Minibinder mutations against a stress-response A/B barrel domain protein

The target is a stress-response A/B barrel domain-containing protein from Actinomycetes.

Target sequence: MTIRHIVLFKLKSGIEPDDPRVLSAMAMSRSHGKHIDEIQEWWAGPDVSRRDISYDFAVEGVFADMDAVARYAVHAHHQQGVALWRELATWVVVDLDERFAAQETD

Starting binder sequence: MSAREIKEKFLRRFESIESNVRSLAEQLAADGDVAEPESLVSSYRRVLAALRSDDPDQDEAAVRAALRFALRWFAQ

Co-folded model of the target and the binder:
């Protein structure tokens, strides 16, 4: 079952989006797509809406199955990104069946 | 992909972070995600030992243990 993996990050109180540490963490997360073989598609970017309910940064990836997501999770390059984020943000995760990402209307 | 092939991929990944697992466990404990770092380190070592086992009858169990551990503790 192909998986769409989505993570939303919320900066901790007192941490600004232009903090050099945040810029580094975002760059590290964005780079996972070219360093981790399990990632089939990868998107990463900051929130532009700035609503009270908005998170600050998101990543989204496509994986062949949950085994691939698990191998991505353990990957050393990914764990470097996790370590950067732990001081800066909290996050939430959803893993979706990719069949819901496309609608067949024709 | 066979259970043996999946196990071998997990083994390489778990080995790639072996030197960092205590530091991760300490970070998780500081965040309140685990009560004691040693319990996480012990669980990691049990999974790594299962991945290193050469008994093919244990391949599926090792893969399941690795998958559950990785999604529990390393997911982002």
């Amino acid at each position: 079952m192909t998986i769409r993996h989505i993570v939303l990050f919320k900066l901790k109180s007192g941490i600004e989006p232009d903090d050099p540490r945040v810029l580094s963490a975002m760059a590290m997360s964005r780079s996972h797509g070219k360093h981790i073989d399990e990632i089939q598609e990868w998107w990463a970017g900051p929130d532009v809406s700035r609503r009270d309910i908005s998170y600050d940064f998101a990543v989204e990836g496509v994986f062949a199955d949950m085994d691939a997501v698990a191998r991505y999770a353990v990957h050393a390059h990914h764990q470097q990104g996790v370590a950067l984020w732990r001081e800066l943000a909290t996050w939430v995760v959803v893993d979706l069946d990719e069949r819901f990402a496309a609608q067949e209307t024709d | 992909m066979s259970a043996r092939e999946i196990k071998e991929k997990f083994l390489r990944r778990f080995e790639s972070i072996e030197s960092n697992v205590r530091s991760l466990a300490e970070q998780l404990a500081a965040d309140g995600d685990v009560a004691e770092p040693e319990s996480l380190v012990s669980s990691y070592r049990r999974v790594l030992a299962a991945l290193r086992s050469d008994d093919p009858d244990q391949d599926e169990a090792a893969v399941r243990a690795a998958l559950r551990f990785a999604l529990r503790w390393f997911a982002q």

All structures and binding effects described here come from prediction, and none from laboratory measurement.

1. The first candidate, F10N, R13P and F14W, is predicted to be much worse than the template, the starting binder. In the template's first helix, Phe10 rests on target Ala70 and Arg71, Arg13 forms a salt bridge with target Glu38, and Phe14 covers target Val74. The candidate has no reliable placement, so its contacts are unknown. Proline may disrupt the helix that carries all three positions.

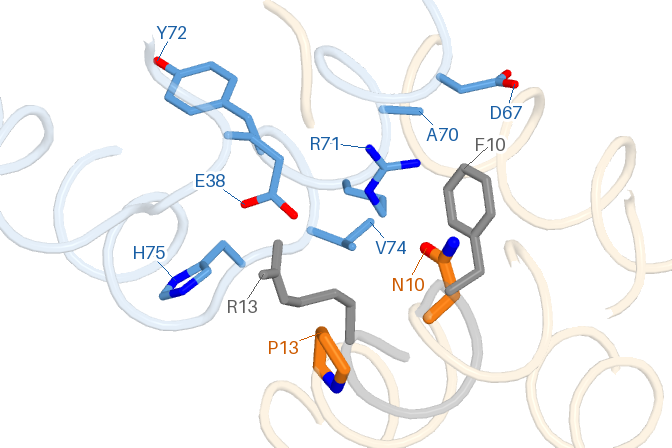
R13P and F10N near target Glu38, Ala70 and Arg71, with old side chains gray, new ones orange and target residues blue. Throughout, dashed lines are the polar contacts of just the one model drawn; the text follows the consensus of the predictions, so the two can differ.

2. The F10K, L71V, A75I variant shows sharply reduced predicted binding. Binder Leu71, in the third helix, normally sits against target Met66, Val69 and Ala70, while binder Ala75 only grazes the target. No dependable complex emerges. Valine may underfill that hydrophobic patch, and Lys10 could be repelled by target Arg71.

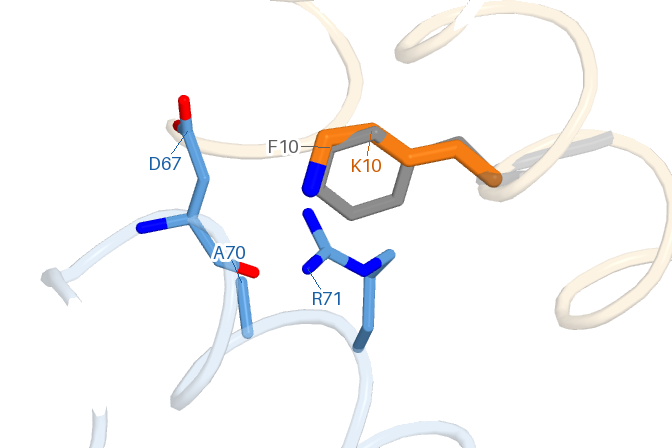
F10K overlaid on the template's pose, beside target Asp67, Ala70 and Arg71.

3. Binding after K9M, R13E, L28M and L71K is expected to fall steeply. In the template's first helix, Lys9 leans on target Arg71 and Leu28 on target Arg86. The candidate's position is unresolved, but the charges look unfavorable: Glu13 would face acidic target Glu38, and Lys71 a hydrophobic patch.

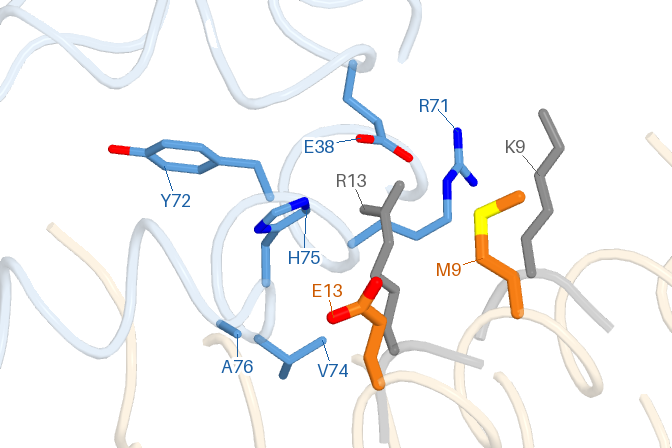
R13E and K9M near target Glu38, Arg71 and His75.

4. Against the template, R13M with F14M is predicted to be worse. Besides its salt bridge, binder Arg13 hydrogen-bonds to the backbone of target Arg71. Methionine's side chain can replace neither bond, and at position 14 it removes the ring over target Val74. Either change could matter, and the binder's placement is uncertain.

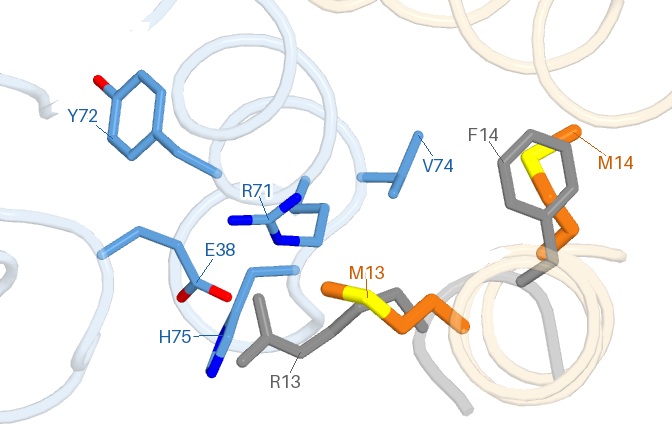
R13M and F14M near target Glu38, Arg71 and Val74.

5. The L71W, Q76M variant shows reduced predicted binding. Gln76, the binder's last residue, hydrogen-bonds through its backbone to target His5, Tyr72 and His78, and lies against target Phe9, Val82, Trp85 and Trp91. Methionine could keep such backbone bonds in principle, while Trp71 may be too bulky for leucine's place. With no trustworthy complex, the cause stays open.

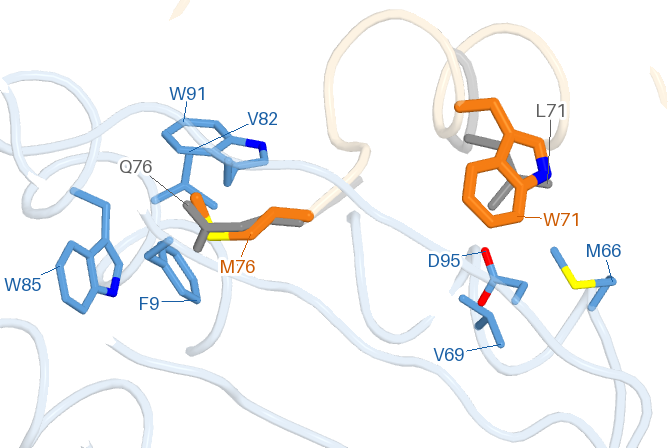
Q76M and L71W with target Phe9, Met66, Val69, Val82 and Trp91.

6. Binding after R13Y, L71M and F74N is expected to be far weaker. Binder Phe74, in the third helix, contacts target Ala73, Val74 and Gln79. Small, polar asparagine would probably cover them less well, and Tyr13 gives up the charge that pairs with target Glu38. The model finds no convincing binding mode.

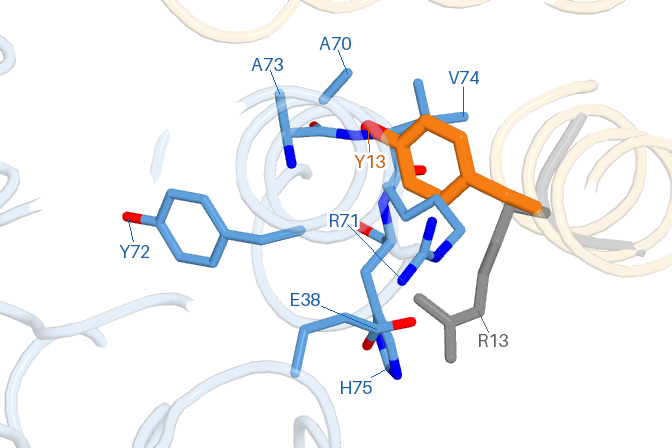
R13Y overlaid on the template's pose, near target Glu38, Arg71 and His75.

7. F14L with L71M is predicted to be worse than the template. Both mutations keep hydrophobic side chains at positions facing target Val74 and Met66, respectively, yet the candidate cannot be placed with confidence. This suggests that shape matters at one or both positions.

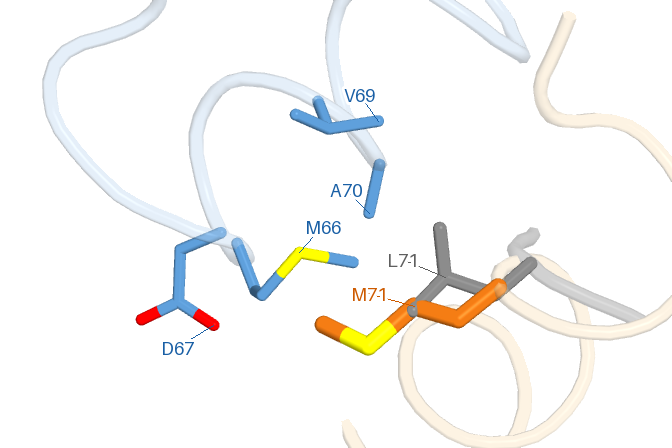
L71M beside target Met66, Val69 and Ala70.

8. The F10A, D31I, F74Y variant shows greatly reduced predicted binding. Ala10 drops the ring that covers target Ala70 and Arg71, Ile31 cannot keep binder Asp31's salt bridge to target Arg86, and Tyr74 adds a hydroxyl to a packing residue. No reliable structure helps to separate these effects.

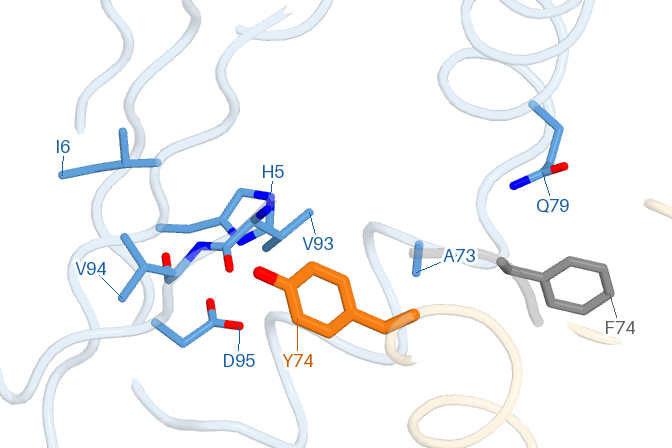
F74Y overlaid on the template's pose, with target His5, Ala73 and Gln79.

9. Binding after R13Q, F74Q and Q76L is expected to drop substantially. The binder loses the charge facing target Glu38 and the ring against target Ala73, while its terminus becomes more hydrophobic. The ring is a plausible contributor to the drop, though the new contacts cannot be determined.

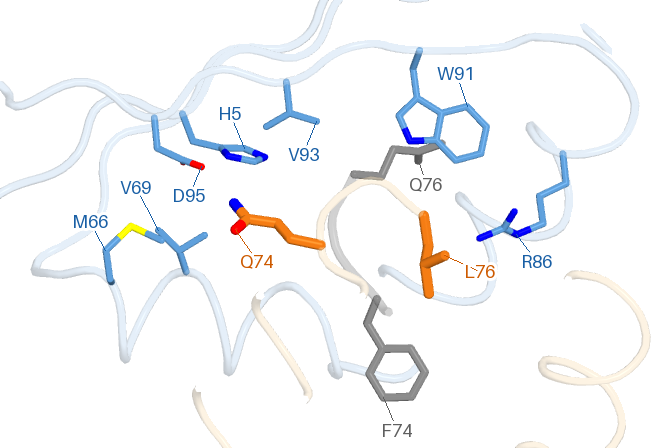
Q76L and F74Q overlaid on the template's pose, with target His5, Val69 and Trp91.

10. Against the template, F10Y with A75G is predicted to be better. Tyr10 keeps phenylalanine's packing on target Ala70 and Arg71, and also packs against and hydrogen-bonds to target Asp67, which binder Leu67 stops contacting. Gly75, in the terminal loop, still only brushes the target. The added hydroxyl on a retained ring is the likelier explanation, although neither mutation is tested alone. This candidate becomes the template.

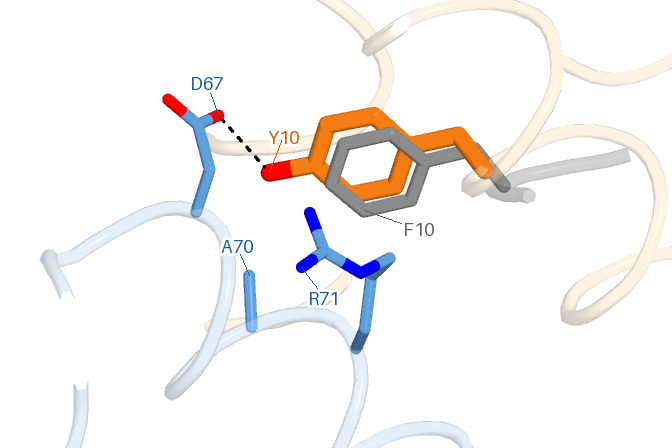
F10Y beside target Asp67, Ala70 and Arg71.

11. The N20F, Q76I variant shows much weaker predicted binding. Binder Asn20, in the first helix, has no consistent target contact, and isoleucine replaces the glutamine lying against target Val82 and Trp91. No dependable complex results, and the template's contacts do not explain the decline.

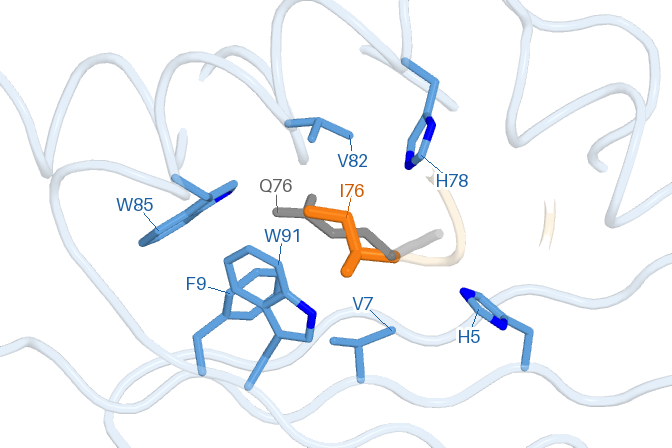
Q76I among target His5, Phe9, Val82 and Trp91.

12. Binding after I6W, F14L and Q76M is expected to be far poorer. Binder Ile6, early in the first helix, touches target Asp67, which may have little use for a bulky indole. Leu14 again removes the ring over target Val74, and Met76 changes the terminal side chain. The candidate has no settled position on the target.

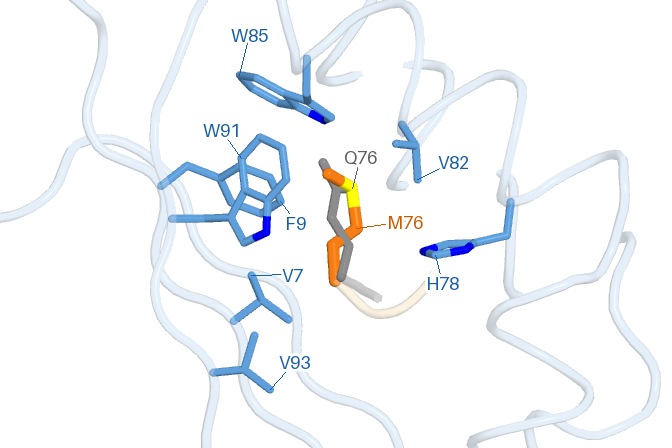
Q76M among target Phe9, Val82, Trp85 and Trp91.

13. R13N, L24Y and Q76I together are predicted to be better than the template. Asn13 replaces the salt bridge to target Glu38 with a hydrogen bond and still bonds to the backbone of target Arg71, so a positive charge appears dispensable here. Tyr24, in the first helix, packs against target Gln79, which leucine hardly reached. Ile76 keeps the terminal backbone bonds and contacts with target Val82 and Trp91, but loses target Phe9 and Trp85. Binder Tyr10 and Ser16 gain hydrogen bonds to the backbones of target Asp67 and Ala76, respectively. Q76I also appears in candidate 11, so the accompanying mutations evidently matter. All three carry into the new template.

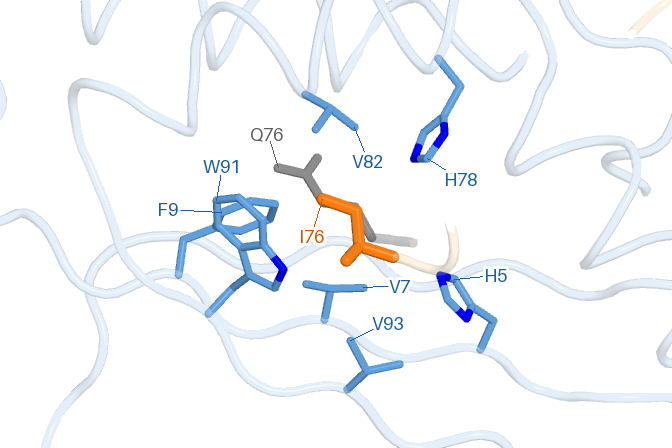
Q76I among target His5, His78, Val82 and Trp91.

14. The Y10R, I76F variant shows severely reduced predicted binding. Arg10 might pair with target Asp67, but it discards the ring and brings positive charge near target Arg71. Phe76 may crowd target Val82 and Trp91. Both are inferences, since the binder's placement is unreliable.

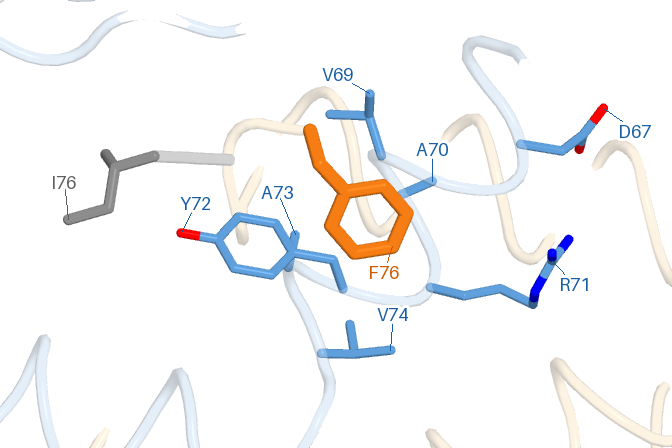
I76F overlaid on the template's pose, with target Val69, Tyr72 and Ala73.

15. Binding after I6R, N20F, P37A and R46S is expected to improve greatly. Arg6 forms a salt bridge with target Asp67, which isoleucine now only skims in the template. Phe20 lays a ring against target Gln79 and Gln80, where asparagine made no lasting contact. Positions 37 and 46, in the second helix, make no regular target contact before or after, so any effect is presumably indirect.

Elsewhere in the binder, Tyr10 gains contact with target Val74, Leu67 with target Asp67, and Tyr24 with target Arg86, which Leu28 leaves. The hydrogen bonds from Asn13 to target Glu38 and from Ser16 to target Ala76 disappear. The new salt bridge and packing plausibly outweigh these losses, but no mutation is isolated, and N20F fares poorly in candidate 11's combination. All four enter the template.

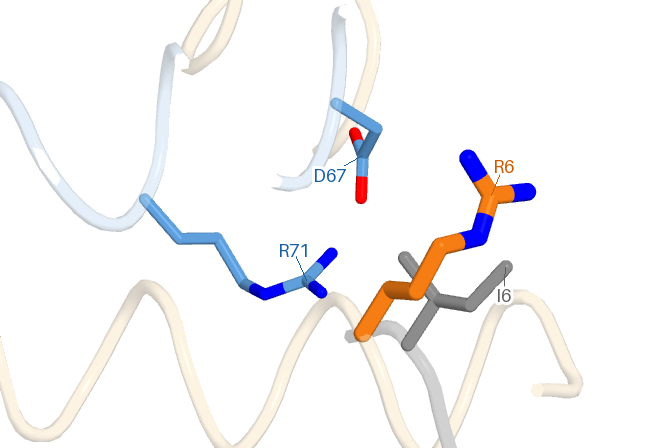
I6R beside target Asp67 and Arg71.

16. Against the template, N13F with I17M is predicted to be much worse. Phenylalanine cannot make binder Asn13's side-chain hydrogen bond to the backbone of target Arg71. Flexible methionine may fit less snugly than binder Ile17, which contacts target Val74, Ala76 and Gln79 from the first helix. The new contacts remain unresolved.

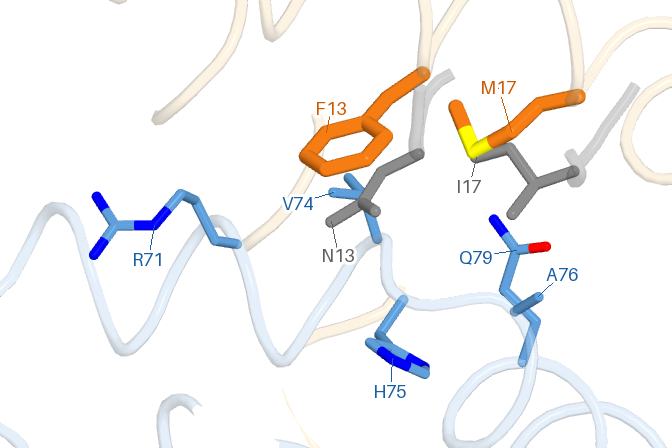
N13F and I17M near target Arg71, Val74, His75 and Gln79.

Candidate 15 is the best design overall, with a confidently modelled interface and far better predicted binding than the start. It carries I6R, F10Y, R13N, N20F, L24Y, P37A, R46S, A75G and Q76I.

Final binder sequence: MSARERKEKYLRNFESIESFVRSYAEQLAADGDVAEAESLVSSYRSVLAALRSDDPDQDEAAVRAALRFALRWFGI

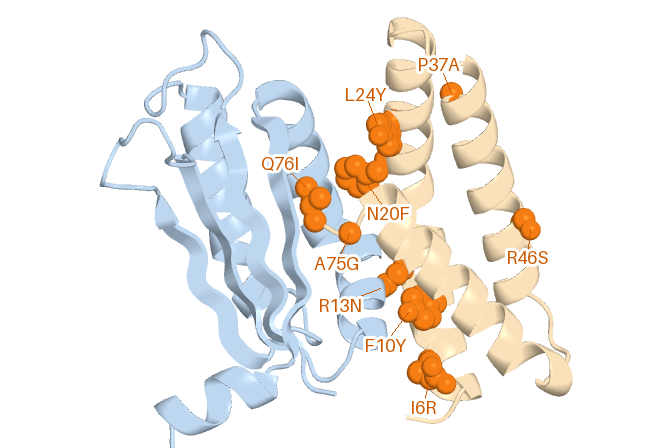
The whole final complex, with the target pale blue, the binder pale orange and side chains that differ from the start as orange spheres.

The predictions favor a binder whose first and third helices cover the target surface from Met66 to Gln80. Target Asp67 suits a cation at binder position 6 and a hydrogen-bonding aromatic ring at position 10. Position 13 works with arginine or asparagine, both bonding to the backbone of target Arg71. Binder Phe14, Ile17, Leu71 and Phe74 supply hydrophobic packing from target Met66 to Gln79, and aromatics at 20 and 24 extend it to target Gln80 and Arg86. Binder residue 76 anchors its backbone to target His5, Tyr72 and His78, with glutamine or, in the right context, isoleucine against target Val82 and Trp91.

The predictions disfavor combinations that remove the ring at binder position 10, put proline, an acid or a bulky hydrophobic residue at 13, or replace Phe14, Leu71 or Phe74, even conservatively. Because every candidate carries several mutations, these preferences are better supported for the combinations than for any single residue.